Designing a minibinder for the Peptidase C80 domain of a Vibrio vulnificus toxin

The surface this binder covers runs from an exposed strand, across an alanine-rich helix, to a second strand flanked by histidine and tryptophan side chains. It belongs to the Peptidase C80 domain of the multifunctional-autoprocessing repeats-in-toxin protein of Vibrio vulnificus. All structures here are computed models, and every binding outcome is a prediction drawn from them rather than a measurement.

Target sequence: PTADGGESRFDGQIIVQMENDDVVAKAAANLAGKHPESSVVVQIDSDGNYRVVYGDPSKLDGKLRWQLVGHGRDDSESNNTRLSGYSADELAVKLAKFQQSFNQAENINNKPDHISIVGCSLVSDDKQKGFGHQFINAMDANGLRVDVSVRSSELAVDEAGRKHTKDANGDWVQKAENNKVSLSW

Starting binder, 93 residues: MKIDLKQIVDYLNKQGLKITEKQLKEGIAKAKKDKDGNFTVLSFNIESDGRKFPVMILYNNKKKKIFFVNAIDLDTKKYYFFRPKTKDPLVEI

Mutations always refer to the binder. Each candidate is made from, and compared with, the best design so far, called the reference. Its mutations carry forward only if it becomes the new reference.

Do F68Y and L90Y favour or disfavour binding? Binder Phe68 rests on target Ala29, Val53 and Tyr54, while binder Leu90, in the last strand, lies against target Ala156, Asp158, His164 and Trp172. The pair is predicted to disfavour binding. The complex cannot be modelled reliably, so it is unclear how either tyrosine sits or which is responsible.

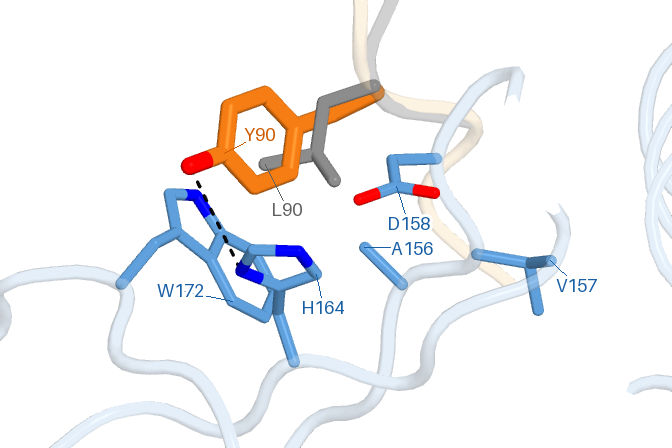
L90Y, with the old side chain in gray, the new in orange, and target Ala156, Asp158, His164 and Trp172 in blue. Only one of the repeated predictions is pictured each time, with dashes for its possible hydrogen bonds; the description keeps to bonds found in a majority of the models.

What happens to binding with K87D and L90Y? Binder Lys87 is a loop residue with no steady partner, and binder Leu90 covers the patch around target Trp172. Predicted binding goes down, and no dependable pose emerges. L90Y is common to both candidates so far, but neither tests it alone.

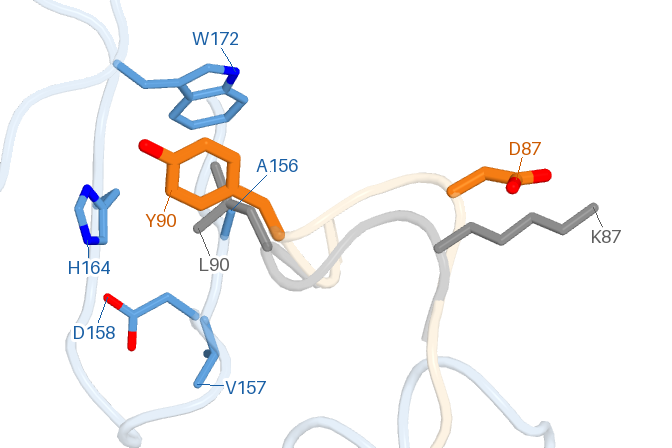
L90Y and K87D, shown with target Ala156, Asp158, His164 and Trp172.

Is there any binding penalty from F68Y, T86S, P89K and L90Y? The first candidate's mutations are joined by two in a binder loop, where Thr86 grazes target Glu159 and Pro89 meets it through packing and a backbone hydrogen bond. None is predicted; there is a large bonus, and this becomes the reference. Both tyrosines keep their predecessors' partners, and binder Tyr68 adds a hydrogen bond to the backbone of target Val53. Binder Ser86 and Lys89 only brush the target. These two are all that separates this candidate from the first, so one or both matter, though their contacts do not explain why.

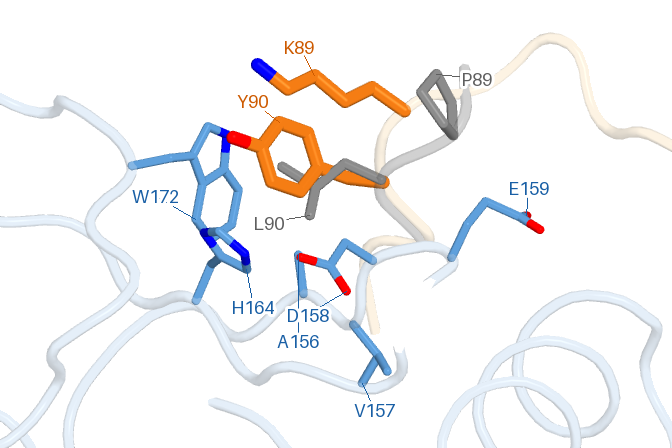
L90Y and P89K, shown with target Ala156, Asp158, Glu159, His164 and Trp172.

Do N70F and S86T favour or disfavour binding? Binder Asn70, in the fourth strand, touches target Tyr54 and hydrogen-bonds to the backbone of target Gly55; binder Ser86 skims target Lys26 and Glu159. They are predicted to do neither, and the reference stays. Binder Phe70 trades the hydrogen bond for packing, binder Thr86 bonds to target Glu159, and binder Tyr68 and Phe81 lose some packing. Gains and losses may cancel.

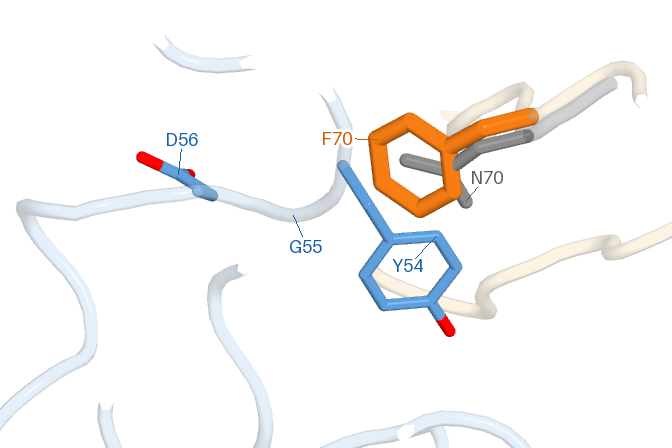
N70F, shown with target Tyr54, Gly55 and Asp56.

What happens to binding with K35E and F81M? Binder Lys35 just reaches target Arg51, while binder Phe81, in the fifth strand, covers target Ala29, Ala32, Gly33 and Tyr54. Predicted binding dips slightly. Binder Glu35 remains peripheral, and binder Met81 keeps every partner except target Gly33. A flat ring may cover these small helix residues better than a flexible chain, although contacts also shift elsewhere.

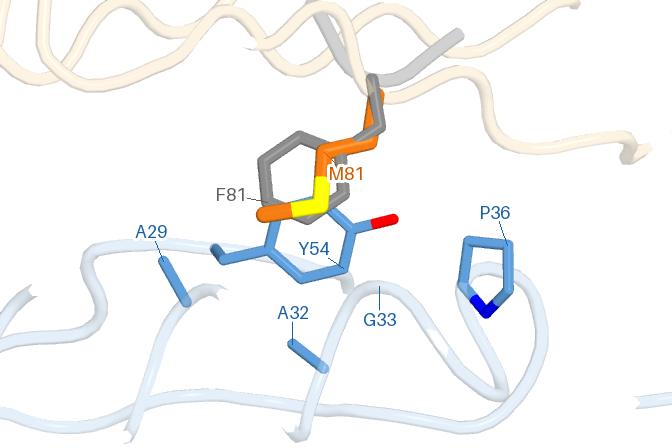
F81M, shown with target Ala29, Ala32, Gly33 and Tyr54.

Any binding penalty from L58W, F81K, S86T and E92K? Binder Leu58 sits on target Val53, binder Phe81 on the helix and binder Glu92 on target Trp172, while binder Ser86 is marginal. Yes, a large predicted penalty, with no trustworthy pose. Crowding by tryptophan or a lysine charge on the nonpolar helix face could contribute.

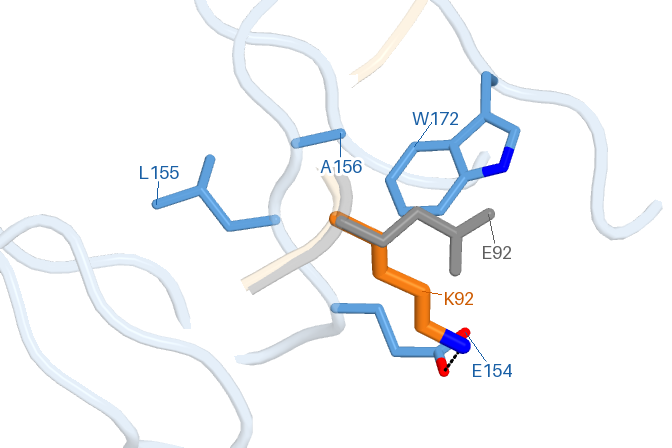
E92K, shown with target Glu154, Leu155, Ala156 and Trp172.

Do D34Y and I93A favour or disfavour binding? Binder Asp34, in the first strand, holds target Arg51 by a salt bridge and a backbone hydrogen bond. The binder's terminal Ile93 nestles against target Ala27, His71 and Val118 and pairs backbones with target Leu155. The mutations strongly disfavour predicted binding, leaving the binder's placement uncertain. One removes a complementary charge and the other hydrophobic bulk, and either could be costly.

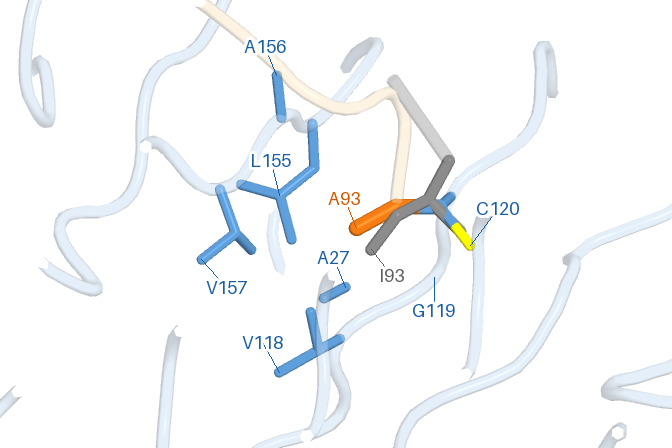
I93A, shown with target Ala27, Val118, Cys120 and Leu155.

What happens to binding with N60D and Y68F? Binder Asn60, in the third strand, hydrogen-bonds to target Asp22, and binder Tyr68 to the backbone of target Val53. Predicted binding falls sharply, and the modelled complex is unreliable. The new aspartate may repel target Asp22, while phenylalanine lacks tyrosine's hydrogen-bonding hydroxyl.

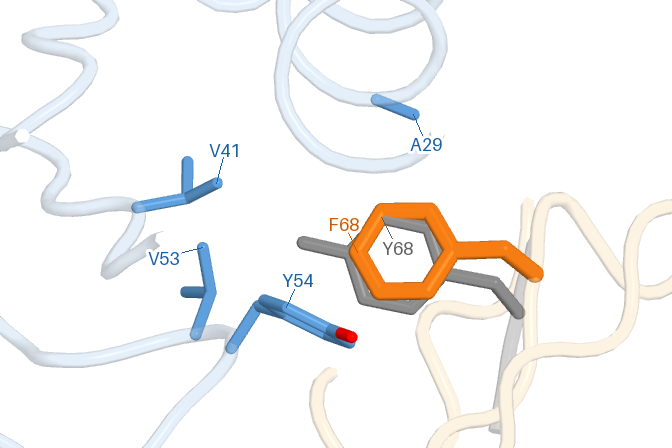
Y68F, shown with target Ala29, Val41, Val53 and Tyr54.

Any binding penalty from N38T and V91L? Binder Asn38 reaches from a loop to bond with the backbone of target Asn20. Binder Val91 touches target Val23, Lys26 and Ala27 and pairs backbones with target Val157. Yes, the predicted penalty is large, and no clear binding mode results. Threonine may be too short for the hydrogen bond, but the two effects cannot be separated.

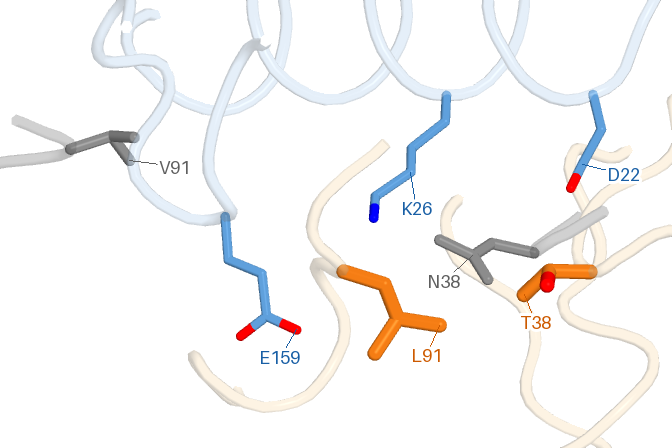
V91L and N38T, with the old binder overlaid on the new pose, shown with target Asp22, Lys26 and Glu159.

Do F67V, Y79R, S86D and I93W favour or disfavour binding? Binder Phe67 lies on target Ala25 and Lys26, and binder Tyr79 on target Glu37 and Lys59; binder Ser86 skims target Glu159, and binder Ile93 tucks beside target Val118. They are predicted to disfavour it strongly. Without a credible pose, lost helix coverage and an oversized terminal residue are only possible causes.

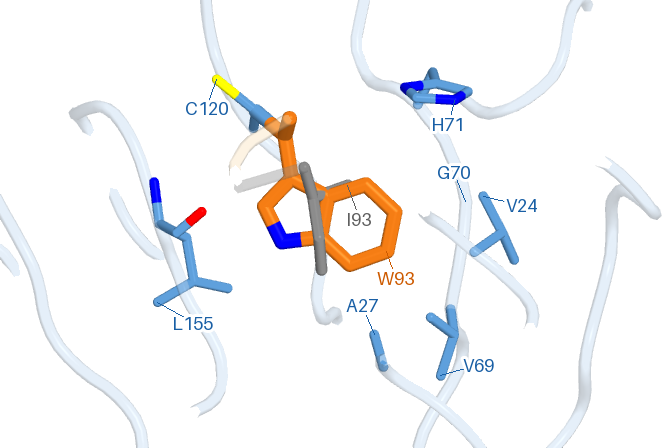
I93W, shown with target Val24, Ala27, His71 and Leu155.

What happens to binding with F39H and K78H? Binder Phe39, in the second strand, contacts target Asn20 and Ala25, and its backbone bonds to target Arg51; binder Lys78 only grazes target Glu37. Predicted binding drops steeply, with no settled placement. The smaller, more polar ring at binder position 39 is the likelier cause, given how much more that position touches.

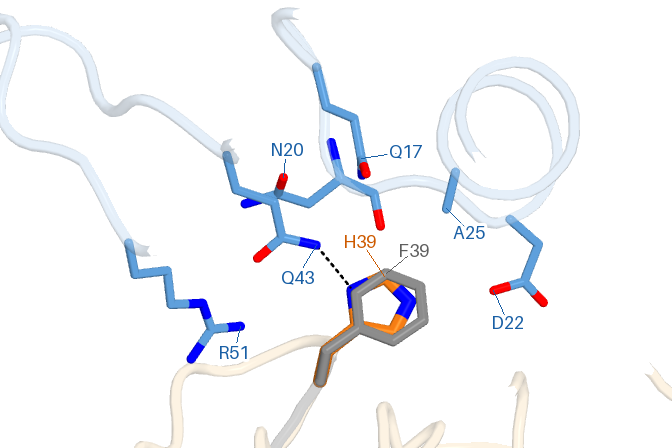
F39H, shown with target Asn20, Asp22, Ala25 and Arg51.

Any binding penalty from L58A, F67R, F81T and Y90L? Binder Leu58 meets target Val53, binder Phe67 and Phe81 cover the helix, and binder Tyr90 lies by target Trp172. Yes, a heavy one is predicted, and the pose is doubtful. Removing three hydrophobic side chains from the binder's sheet plausibly strips its contact face, so little can be learned about Y90L.

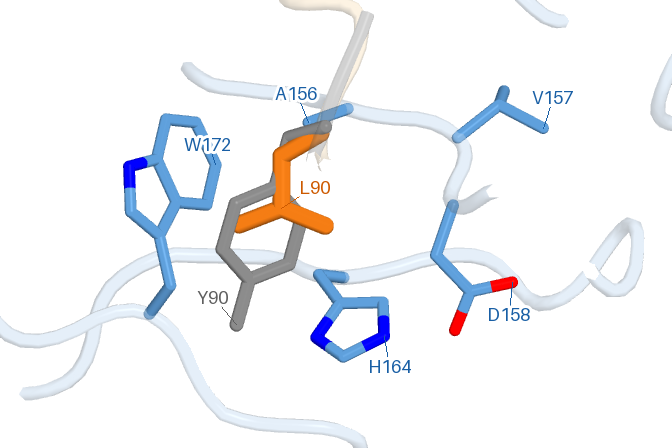
Y90L, shown with target Ala156, Asp158, His164 and Trp172.

Do N38L, K63Y, F81I and I93L favour or disfavour binding? Binder Asn38 bonds to target Asn20, the binder's loop residue Lys63 forms a salt bridge with target Asp22, and binder Phe81 and Ile93 supply nonpolar packing. They strongly disfavour predicted binding. No reliable contacts are available, but losing two polar links while reshaping two packing residues may be too disruptive.

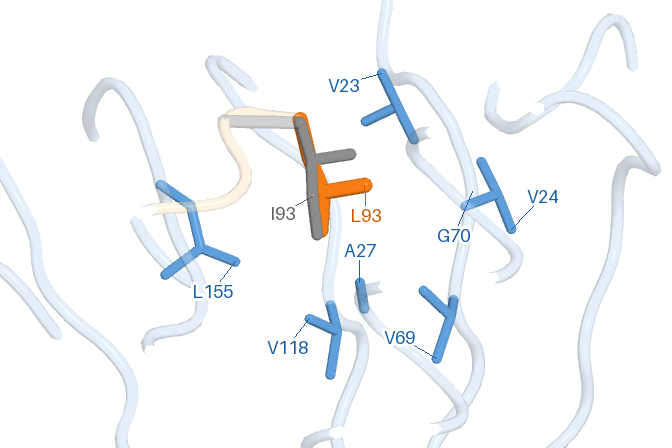
I93L, shown with target Val24, Ala27, Val118 and Leu155.

What happens to binding with P54L and Y90L? Binder Pro54, in the third strand, makes no lasting target contact, while binder Tyr90 touches target Ala156, Asp158, His164 and Trp172. Predicted binding goes up, and this becomes the reference. Binder Leu90 keeps the same partners and binder Leu54 still has none. Elsewhere, binder Met56 shifts toward target Gly55, which binder Ile72 now also touches. Replacing proline may regularize the strand, though neither mutation is isolated.

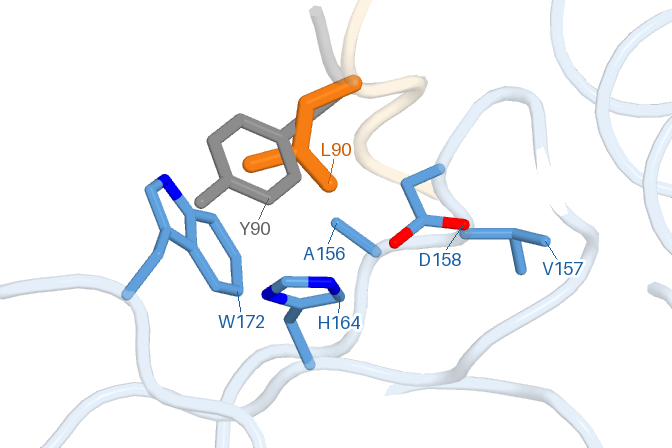
Y90L, shown with target Ala156, Val157, Asp158, His164 and Trp172.

Any binding penalty from Y79V and V91Y? In this reference, binder Tyr79 spans target Pro36, Glu37, Tyr54, Gly55 and Lys59 and bonds to the backbone of target Asp56; binder Val91 touches target Val23, Lys26 and Ala27. None; the prediction is a bonus, and this becomes the reference. Binder Val79 retains target Glu37 and Tyr54, while binder Tyr91 lies along target Lys26 and keeps the backbone bond to target Val157. Both touch less than before, so local contacts do not explain the gain. New hydrogen bonds from binder Asn70 and Arg83 to the target backbone may help, although binder Tyr68 and Lys89 lose theirs.

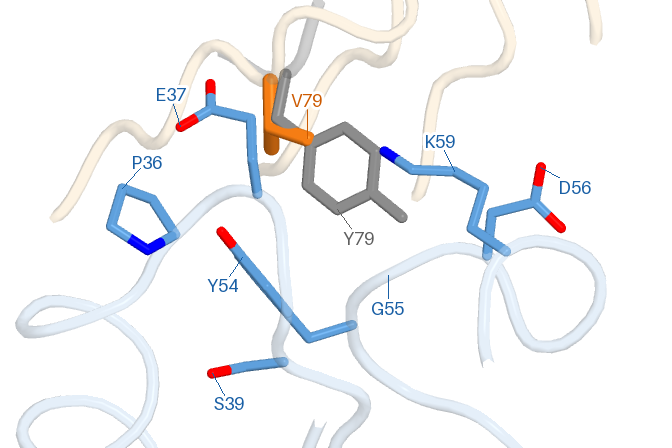
Y79V, shown with target Pro36, Glu37, Tyr54, Asp56 and Lys59.

Do V79N and Y91H favour or disfavour binding? Binder Val79 rests on target Glu37 and Tyr54, and binder Tyr91 engages target Lys26 and Val157. They are predicted to disfavour it. Binder Asn79 keeps a backbone bond to target Glu37 but stops packing against it. Binder His91 moves to target Val23 and loses the backbone bond to target Val157, which may loosen the binder's last strand.

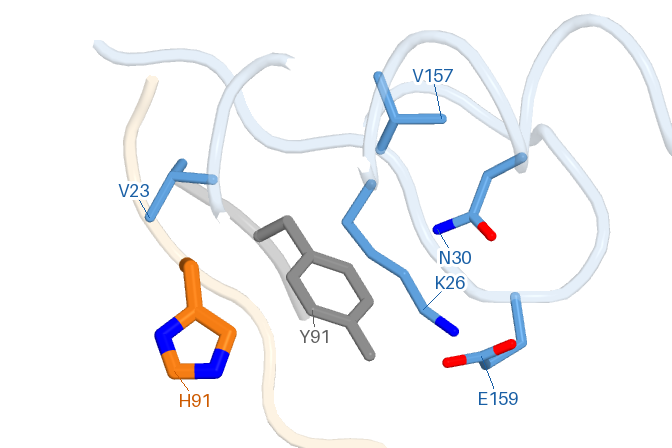
Y91H, shown with target Val23, Lys26, Asn30 and Val157.

What happens to binding with D34W and L90F? Binder Asp34 pairs its charge with target Arg51, and binder Leu90 sits by target His164 and Trp172. Predicted binding goes down. Binder Phe90 keeps leucine's partners, and binder Trp34 leans on target Arg51 and Val53. The salt bridge disappears, along with the arginine's hydrogen bonds to the binder backbone at positions 34, 36 and 39. Loss of that network is the likelier cause.

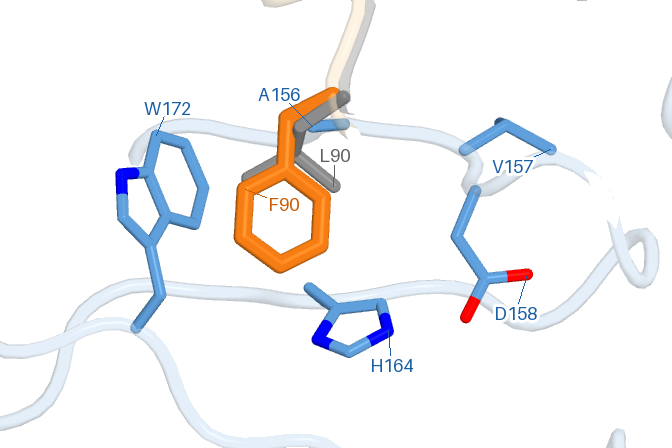
L90F, shown with target Ala156, Asp158, His164 and Trp172.

Any binding penalty from F67D and N70F? Binder Phe67 covers target Asp22, Ala25 and Lys26, and binder Asn70 bonds to the backbone of target Val53 and Gly55. Yes, a large penalty is predicted, with no convincing pose. N70F appears in an earlier neutral candidate, so suspicion falls on replacing a ring with a negative charge beside target Asp22, though the reference has since changed.

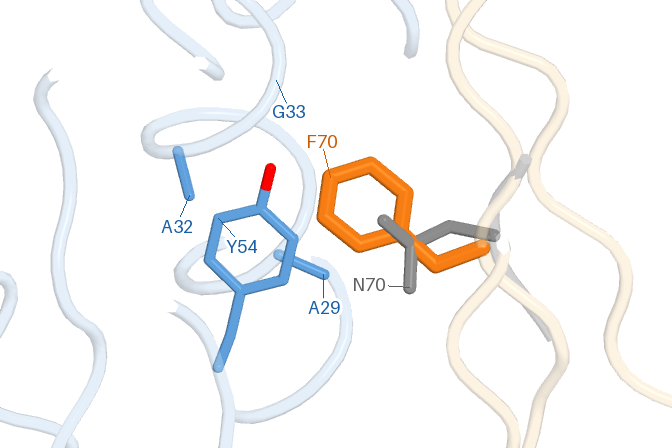
N70F, with the old binder overlaid on the new pose, shown with target Ala29, Ala32, Gly33 and Tyr54.

The best design overall is the candidate that introduces Y79V and V91Y. It also carries P54L, F68Y, T86S and P89K, with leucine restored at position 90. It is predicted to bind far better than the starting design, and its interface is modelled with confidence.

Best design: MKIDLKQIVDYLNKQGLKITEKQLKEGIAKAKKDKDGNFTVLSFNIESDGRKFLVMILYNNKKKKIFYVNAIDLDTKKVYFFRPKSKDKLYEI

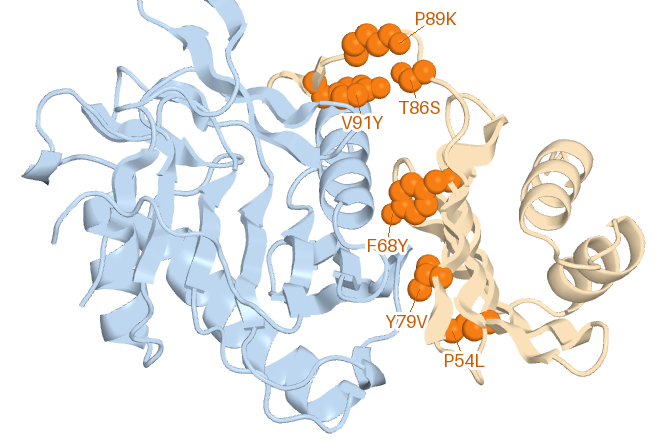
The whole complex, with the target in pale blue, the binder in pale orange and side chains that differ from the start as orange spheres.

The predictions favour a binder sheet with a hydrophobic centre: aromatic rings at positions 39, 67, 68 and 81 against the target helix, and leucine at 58 against target Val53. Around it they favour polar partners, with binder Asp34 facing target Arg51, binder Asn60 and Lys63 facing target Asp22, and binder Asn38, Asn70 and Arg83 bonding to the target backbone. The binder's last strand does best paired with target Leu155 and Val157, carrying leucine or tyrosine at 90, tyrosine or valine at 91 and isoleucine at 93. Binder Leu54 and Val79 also accompany gains.

Because the mutations come in groups, these preferences are inferences and depend on context. The predictions argue against putting charged or small polar residues in the hydrophobic centre, placing acids beside target Asp22, giving up the salt bridge to target Arg51, or reshaping the binder's terminal isoleucine.